Our starting design is an 89-residue helical minibinder, set against gamma-glutamylcyclotransferase from orb-weaving spiders (Orbiculariae). Its second and third helices lie over the target's Lys81 to Tyr83 and Leu106 to Lys109, with the third also reaching the target's Asp41 and His44. Its tail ends in Asp88 and Val89, which settle among the target's Tyr8, Ser10, Arg16, Trp46 and Tyr103.

Here is the target: MSFLYFAYGSNMLTQRMHINCPSALFKCIGELKDFRLSSTDFAHTWKGGVATILESKNDSVCGVVWEISKDHEEKLDIQEKGYQPLILPIETELFGKLDCKVYQKLVPKEEIDLVSYIYKKVCVQGAKEHGLPLQYIKKLEAIQDNNYKGPIEVPIKIDF

And here is the starting binder: MSRRERIKRRISEESESVFEEAIRIIDRLKEEEEEGGSSSSSPVTPEEVDRLFRLLFFYIRLMREYGMGSDPLFVEAYRELSRFYSGDV

Predicted structure:
């Protein structure tokens, strides 16, 4: 048994995704319509804000659709503390609309907490790794960060 | 008072207790960070944090179901706990 998970932050990077969900298999890239990417709630783990999504008509968020064993769903929920799981339609070129598990901050806020440089690099590397649209990758690269380059508590290796 | 109104009152009372526990745990976490782990209180355990997050999620969702909105202090406790423990999506 498996489920579909839409990642739009650090879980786009396979290295990160596999830490707690080694069964995760790339299925496709996708687009969540009528949401925009934001970052909020400084996290000690990343020394900066972490990604979330906010409802925003005519905006969209690109990301990675993972197919994951049901045996790893609880581990993913535990990793994603502070987020609520939702089921949202993700538009894809290969499969049409897919109903995917998507995490959103339980209590959204409009104020931005800057992501760390290292968090942004992980997200950009994940986006590049899976071939998200070049225009979207440039949008991620343009996000203002707080210049923190490490160390972080997540055991991943990233080339700057 | 209606059943729904009685339930809303219970939610308010129980969430206040959860908030007070959250503040105590958050204070212990801040003391541990500032004191390098040599505070006058016992270290916060991962189990305590996990249980507290589950309680916070439960009451926030329950308040939404009953149309109550979120208590600002309860939301602040959630955000403070998230500083120490958060996902990254």
């Amino acid at each position: 048994m498996s489920f579909l998970y839409f990642a739009y932050g650090s879980n786009m990077l396979t290295q990160r995704m596999h830490i707690n969900c080694p069964s995760a298999l790339f299925k496709c890239i996708g687009e969540l319509k009528d949401f925009r990417l934001s970052s909020t709630d400084f996290a000690h783990t990343w020394k900066g804000g972490v990604a979330t999504i906010l409802e925003s008509k005519n905006d969209s968020v690109c990301g990675v659709v993972w197919e994951i064993s049901k045996d790893h769903e609880e581990k993913l929920d535990i990793q994603e503390k502070g987020y609520q799981p939702l089921i949202l339609p993700i538009e894809t070129e290969l499969f049409g609309k897919l109903d995917c598990k998507v995490y959103q901050k339980l209590v959204p806020k409009e104020e931005i907490d800057l992501v760390s440089y290292i968090y942004k690099k992980v997200c950009v590397q994940g986006a590049k790794e899976h071939g998200l649209p070049l225009q979207y990758i440039k949008k991620l690269e343009a996000i203002q960060d707080n210049n923190y380059k490490g160390p972080i508590e997540v055991p991943i290796k990233i080339d700057f | 008072m209606s059943r729904r109104e009685r339930i809303k009152r219970r939610i308010s009372e129980e969430s206040e207790s959860v908030f007070e526990e959250a503040i105590r745990i958050i204070d212990r976490l801040k003391e541990e960070e500032e004191e390098g782990g040599s505070s006058s209180s016992s270290p916060v355990t991962p189990e305590e944090v996990d249980r507290l997050f589950r309680l916070l999620f439960f009451y926030i969702r329950l308040m939404r179901e009953y149309g109550m909105g979120s208590d600002p202090l309860f939301v602040e406790a959630y955000r403070e706990l998230s500083r120490f423990y958060s996902g990254d999506v």

Every structure and every verdict on binding here is computed, not measured. We compare each mutant with the parent sequence, meaning the best design so far.

## Mutant 1

Swapping in Arg54Ser/Arg83Ser/Phe84Tyr is predicted to leave us with a stronger binder. On the third helix, Ser83 keeps the backbone hydrogen bond to the target's His44 and adds one through its side chain, while Tyr84 rests on that histidine as phenylalanine did. Position 54 makes no lasting contact either way. The extra bond may help, though we cannot separate the edits. All three go into the parent sequence.

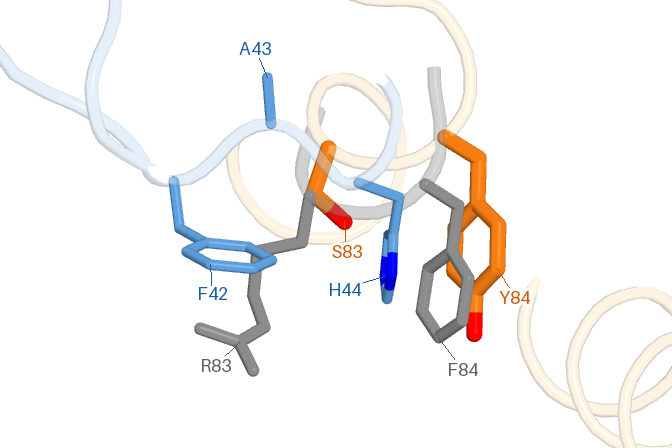
Arg83Ser/Phe84Tyr beside the target's Phe42, Ala43 and His44, with old side chains gray, new ones orange and target residues blue. In every panel, a dashed line is a polar contact in that particular model; the discussion ignores those that don't recur across predictions.

## Mutant 2

We classify Arg79Tyr/Tyr85Arg as strongly affinity-reducing in the prediction, and no reliable placement emerges. In the parent sequence, the binder's Arg79 pairs with the target's Asp41 and bonds to the backbone of its Val107, while the binder's Tyr85 leans on the target's Lys81. Tyrosine cannot form that salt bridge, and arginine at 85 would bring positive charge toward a lysine. Either could hurt.

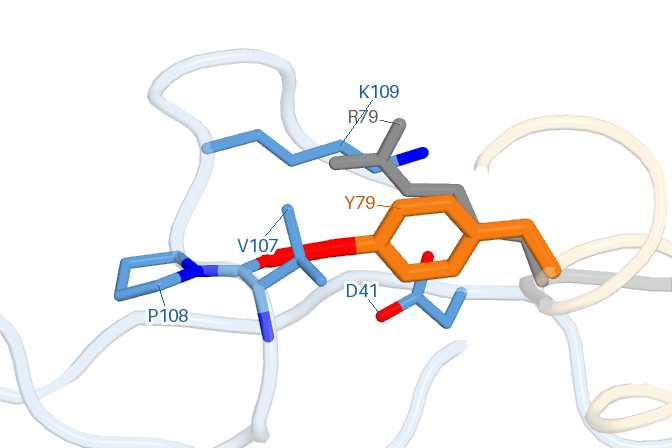
Arg79Tyr with the target's Asp41, Val107, Pro108 and Lys109.

## Mutant 3

Ser86Ala/Asp88Asn, compared with the parent sequence, produces much looser predicted binding. Both edits are in the tail. Ala86 has no hydroxyl to bond with the target's Lys105. Asp88 holds a salt bridge to the target's Arg16 and hydrogen bonds around its Ser10; neutral Asn88 gives up the bridge and part of that network. The tail seems to depend on exact polar partners.

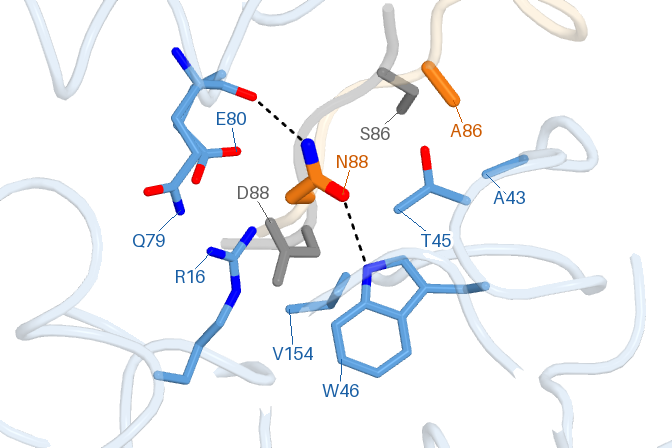
Ser86Ala/Asp88Asn near the target's Arg16, Thr45, Trp46 and Glu80.

## Mutant 4

Binding after Phe57Met/Val89Ala is predicted to remain comparable. On the second helix, Met57 keeps only the target's Leu106 from phenylalanine's broader footprint. Ala89 loses the target's Ala51 and Tyr103, but still touches its Tyr8 and Tyr83 and bonds through the backbone to its Tyr5 and Glu80. Perhaps those terminal bonds matter more than filling the pocket. We keep the parent sequence.

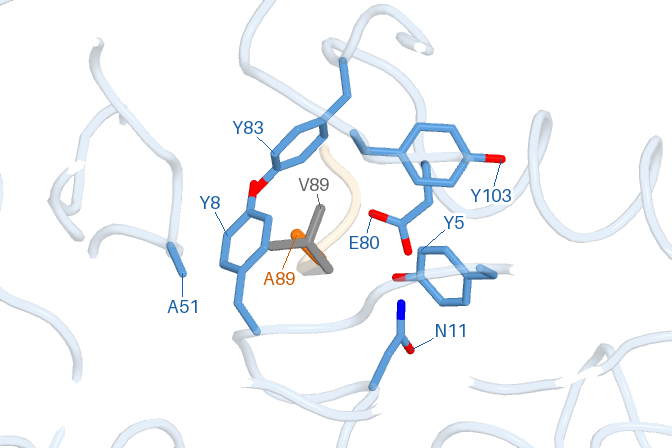
Val89Ala among the target's Tyr5, Tyr8, Ala51, Tyr83 and Tyr103.

## Mutant 5

The Arg64Tyr/Gly87Gln/Val89Gln variant probably binds far less strongly, by the prediction. Tyr64, on the second helix, loses arginine's hydrogen bond to the backbone of the target's Leu106. Gln87 trades glycine's backbone bond with the target's Lys81 for bonds to its Arg16 and Trp46, and Gln89 brings a polar amide into the tyrosine-lined pocket. The binder's Asp88 also loses backbone bonds, suggesting a displaced tail.

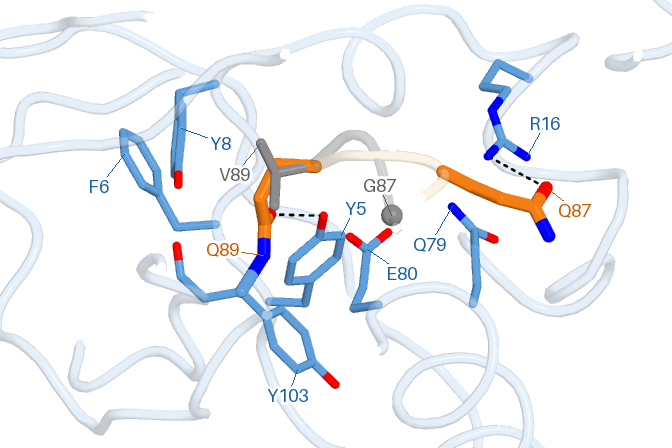
Gly87Gln/Val89Gln with the target's Tyr5, Tyr8, Arg16, Gln79 and Tyr103.

## Mutant 6

Putting in Phe57Leu/Val89Ile is expected to leave a weaker binder. Leu57, like methionine, touches only the target's Leu106. Ile89 still lies against the pocket's tyrosines, but its backbone now bonds to the target's Ser10 and Asn11, abandoning Tyr5 and Glu80. Alanine preserved those original bonds, so the larger side chain may be pushing the terminus out of position.

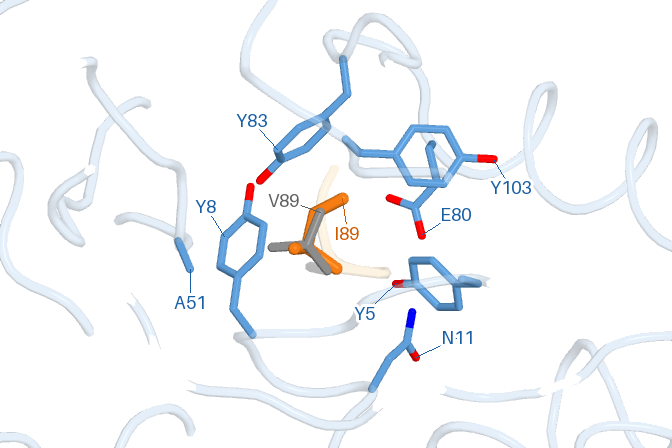
Val89Ile among the target's Tyr5, Tyr8, Asn11, Glu80 and Tyr83.

## Mutant 7

For Arg79Trp/Gly87Phe, the computed classification is affinity-reducing. Trp79 still bonds to the backbone of the target's Val107, but has no charge for its Asp41. Phe87 finds the target's Val50, Gly82 and Tyr83, while the backbone bond to its Lys81 disappears. The new hydrophobic contacts apparently fail to repay the lost polar ones.

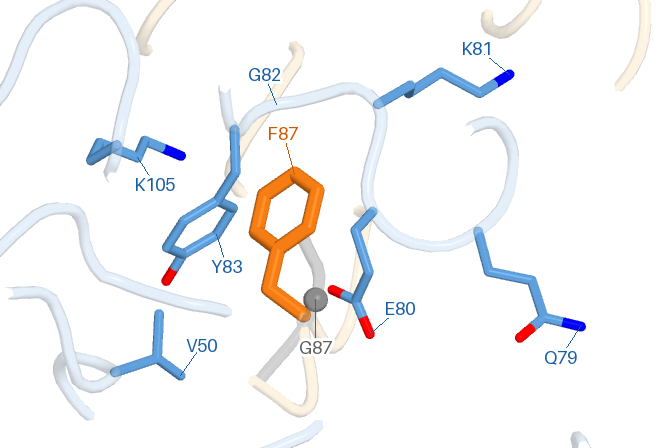
Gly87Phe near the target's Val50, Lys81, Gly82 and Tyr83.

## Mutant 8

Ser70Phe/Ser82Asp, relative to the parent sequence, produces tighter predicted binding. Position 70 sits in a loop and never settles against the target. On the third helix, Ser82 only grazes the target's Gly82, whereas Asp82 forms a salt bridge with its Lys105. That is the likelier source of the gain, even with the target's negative Asp41 close by. The binder's Arg79 now bonds to the backbone of the target's Pro108 as well as Val107, and no longer pairs with Asp41. We carry both edits forward.

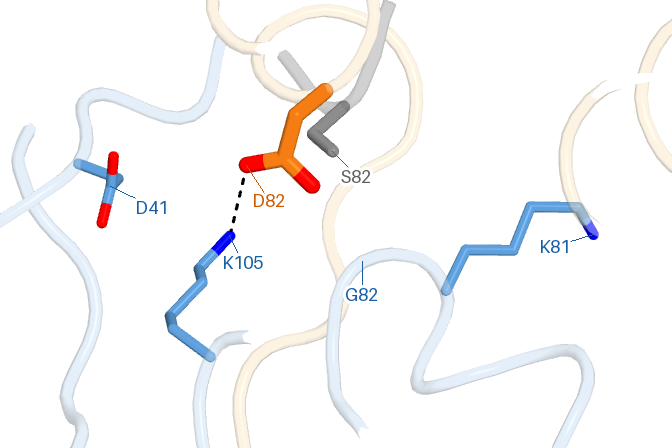
Ser82Asp with the target's Asp41, Gly82 and Lys105.

## Mutant 9

Binding after Lys30Leu/Val75Ala/Tyr85Glu is predicted to deteriorate sharply. Position 30, on the first helix, is clear of the target, and position 75 only skims the target's Val107 with either side chain. Glu85 replaces tyrosine's contact with the target's Lys81 by a salt bridge, while the binder's Val49 and Phe57 lose contacts. These shifts hardly explain so large a drop, but a new salt bridge is no guarantee.

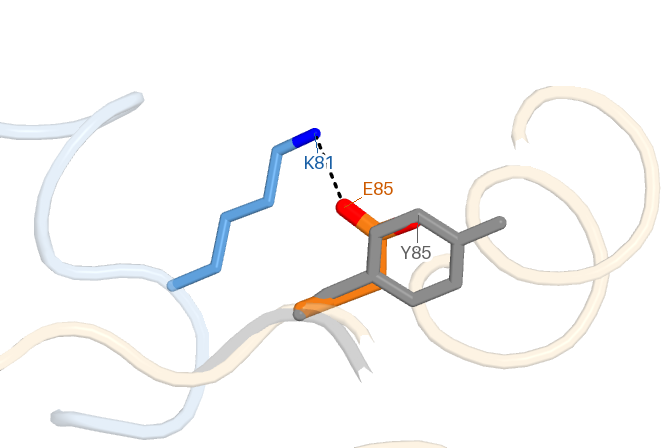
Tyr85Glu beside the target's Lys81.

## Mutant 10

The Phe57Tyr/Tyr84Phe/Asp88Asn variant is expected to bind far less strongly, and its position on the target becomes uncertain. Tyr57 adds a hydroxyl where phenylalanine meets the target's Gln84, Pro85 and Leu106. Phe84 simply restores the starting residue beside the target's His44. Asn88 again removes the charge facing the target's Arg16, which makes it our main suspect, though it never appears alone.

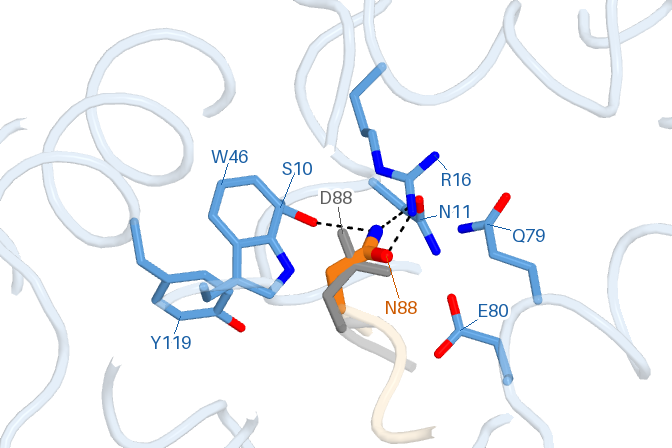
Asp88Asn with the target's Ser10, Arg16, Trp46 and Tyr119.

## Mutant 11

Swapping in Asp50Glu/Arg64Lys/Ser86Ala is predicted to give a much weaker binder. The second-helix edits preserve their interactions: Glu50 still pairs with the target's Lys81, and Lys64 still bonds to the backbone of its Leu106. Ala86, however, loses the hydrogen bond to the target's Lys105, as it did in mutant 3. That points toward the serine hydroxyl, without proving it.

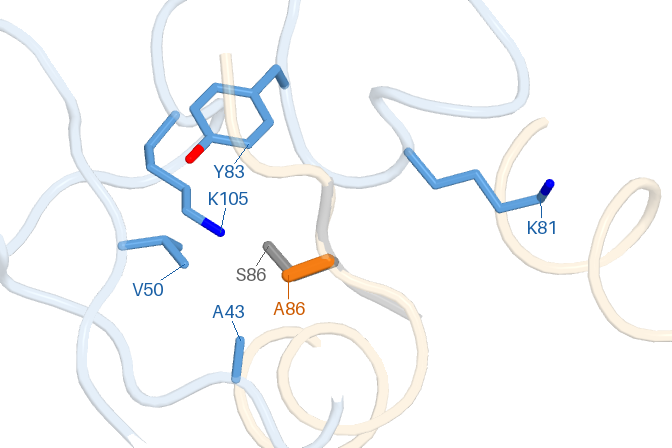
Ser86Ala near the target's Ala43, Lys81 and Lys105.

## Mutant 12

Arg79Gln/Asp82Glu/Val89Glu falls in the strongly affinity-reducing class by prediction, with no dependable model of the complex. Gln79 is shorter than the arginine that reaches the target's backbone at Val107 and Pro108, and Glu82 lengthens the partner of the target's Lys105. Glu89 would put an acid in the tyrosine pocket near the target's Glu80, plausibly the costliest of the three.

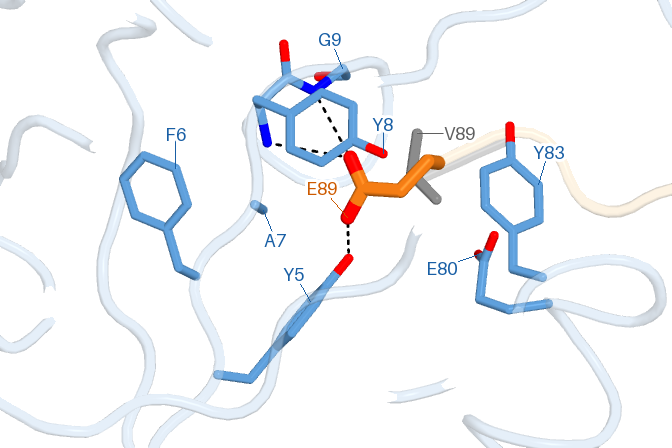
Val89Glu with the target's Tyr5, Tyr8, Glu80 and Tyr83.

## Mutant 13

Phe53Lys/Arg64Tyr/Arg79Lys, set against the parent sequence, produces far looser computed binding and no trustworthy arrangement. The binder's Phe53 lies along the target's Lys81, so lysine there could bring like charges together. The other edits remove both arginines that bond to the target's backbone from Leu106 to Pro108. Lys79 keeps the charge, but lacks arginine's broad fan of hydrogen-bond donors.

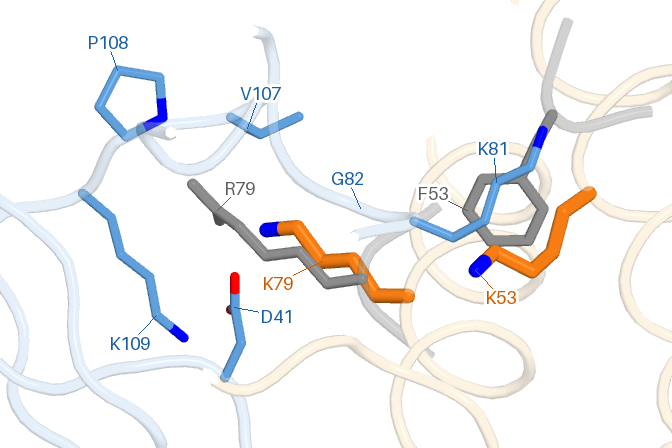
Phe53Lys/Arg79Lys with the target's Lys81, Val107, Pro108 and Lys109.

## Mutant 14

Binding after Phe57Trp/Ile60Val/Arg79Phe is expected to deteriorate greatly. Trp57 touches the target's Leu106 and Val107, but the shorter Val60 loses isoleucine's hold on both. Phe79 rests on the target's Val107 and Lys109 without bonding to the backbone, and the binder's Arg64 loses its bond too. The grip on this whole loop appears to slacken.

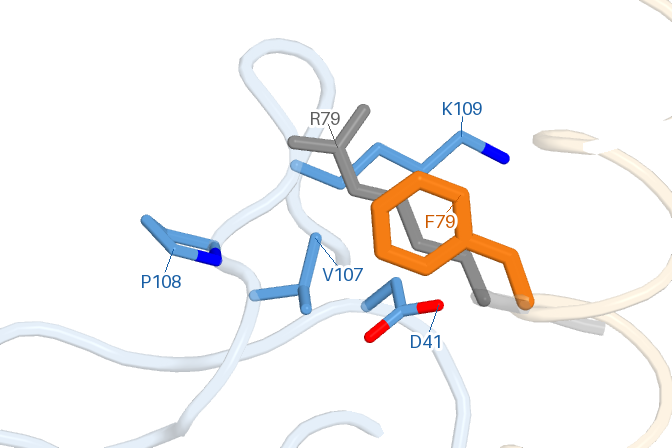
Arg79Phe with the target's Asp41, Val107, Pro108 and Lys109.

## Mutant 15

The Phe53Pro/Tyr78Ser/Asp82Lys variant probably binds far less strongly, and the prediction cannot place it with confidence. Proline may disrupt the second helix beside the target's Lys81. Ser78 removes the third-helix ring that covers the target's Leu106 and Val107, and Lys82 would repel the target's Lys105 where aspartate attracts it. Any of these might be enough.

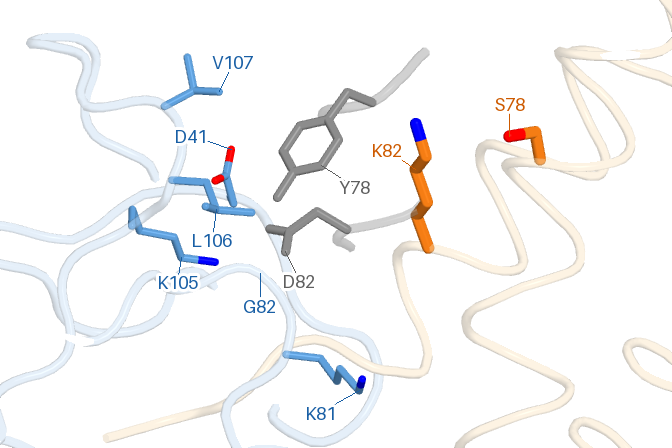
Tyr78Ser/Asp82Lys with the target's Asp41, Lys105, Leu106 and Val107.

## Mutant 16

Introducing Val49Leu/Ile60Trp/Tyr78Glu is predicted to leave a far weaker binder, again without a credible docked structure. Leu49 enlarges a second-helix residue that touches the target's Lys81. The binder's Ile60 and Tyr78 share the target's Leu106 and Val107, where tryptophan may be too bulky and glutamate too polar.

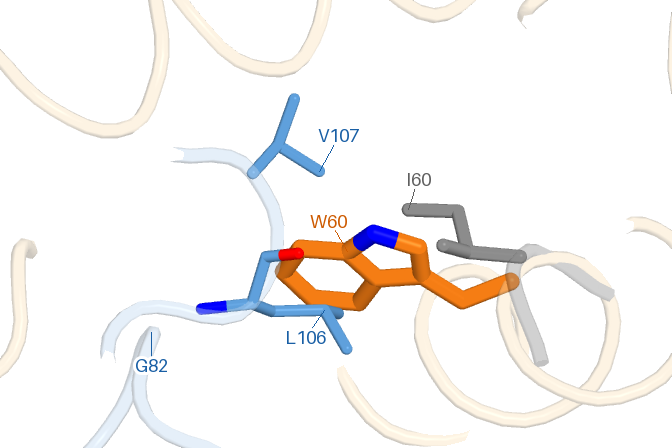
Ile60Trp, laid onto the parent sequence's pose, with the target's Gly82, Leu106 and Val107.

## Mutant 17

We classify Glu13Arg/Phe57Thr/Arg61Ile as affinity-enhancing in the prediction. Position 13, on the first helix, has no lasting target contact. Thr57 gives up the target's Gln84 and Pro85 but keeps its Leu106. One turn along, Ile61 settles onto that same leucine, which arginine only brushed. Compact, branched side chains may suit this spot together, though no edit can claim the credit alone. All three join the parent sequence.

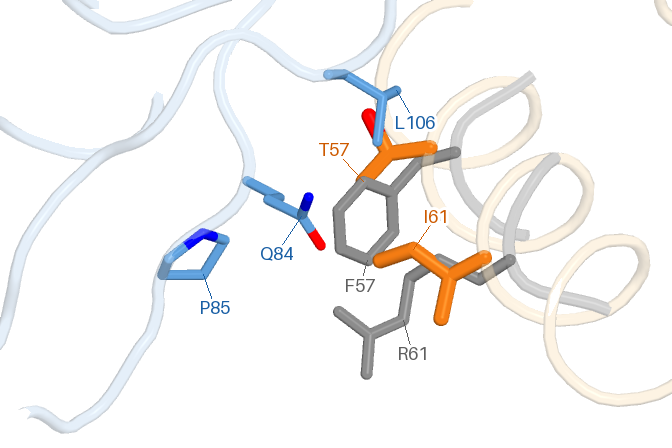
Phe57Thr/Arg61Ile with the target's Gln84, Pro85 and Leu106.

## Mutant 18

Arg79Phe/Asp82Ser, compared with the parent sequence, produces much looser predicted binding. Phe79 touches the target's Asp41, Val107 and Lys109, but cannot make arginine's bonds to the backbone. Ser82 drops the salt bridge to the target's Lys105. The binder's Ser86 and Gly87 lose hydrogen bonds as well, so the disturbance seems to spread into the tail.

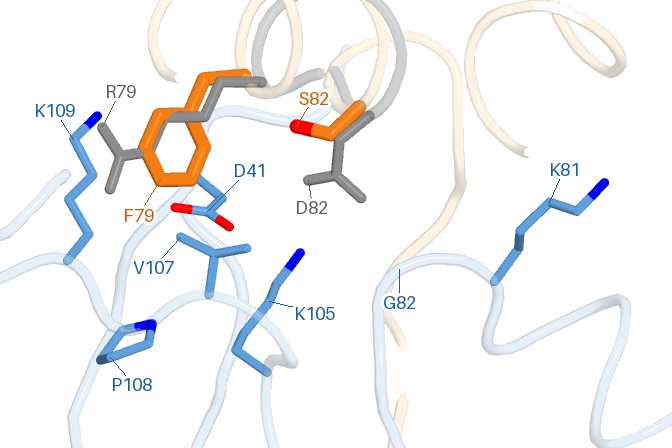
Arg79Phe/Asp82Ser with the target's Asp41, Lys105, Val107 and Pro108.

## What the target asks for

The best design is mutant 17, which also carries the edits of mutants 1 and 8. It is predicted to bind far better than the starting design, with a confidently modelled interface.

Its sequence is: MSRRERIKRRISRESESVFEEAIRIIDRLKEEEEEGGSSSSSPVTPEEVDRLFSLLTFYIILMREYGMGFDPLFVEAYRELDSYYSGDV

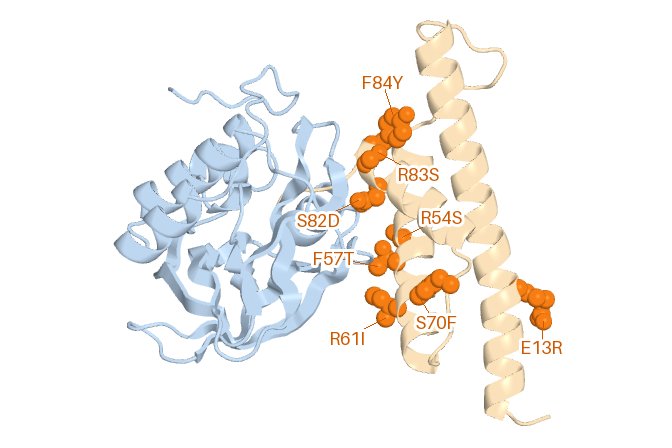
The whole final complex, with the target pale blue, the binder pale orange and side chains that differ from the start as orange spheres.

Because edits always come in groups, our lessons about single positions are inferences. In the binder's tail, the predictions favor Ser86 for the target's Lys105, Gly87 for a backbone bond to its Lys81, and a charged Asp88 for its Arg16. Position 89 seems to need a small nonpolar residue, valine or possibly alanine, that lets the terminus bond to the target's Tyr5 and Glu80.

Around the target's Leu106 and Val107, they favor a close cover from the binder's Ile60, Ile61 and Tyr78, with no aromatic ring required at 57. The binder's Arg64 and Arg79 bond to the backbone of that loop, and every mutant replacing either fares worse. Elsewhere, the favored binder has Asp82 opposite the target's Lys105, Ser83 and Tyr84 at its His44, and Val49, Asp50 and Phe53 around its Lys81.

What the predictions discourage is positive charge facing those two lysines, bulky or polar residues in the terminal pocket, and giving up the binder's hydrogen bonds and salt bridges for extra aromatic surface.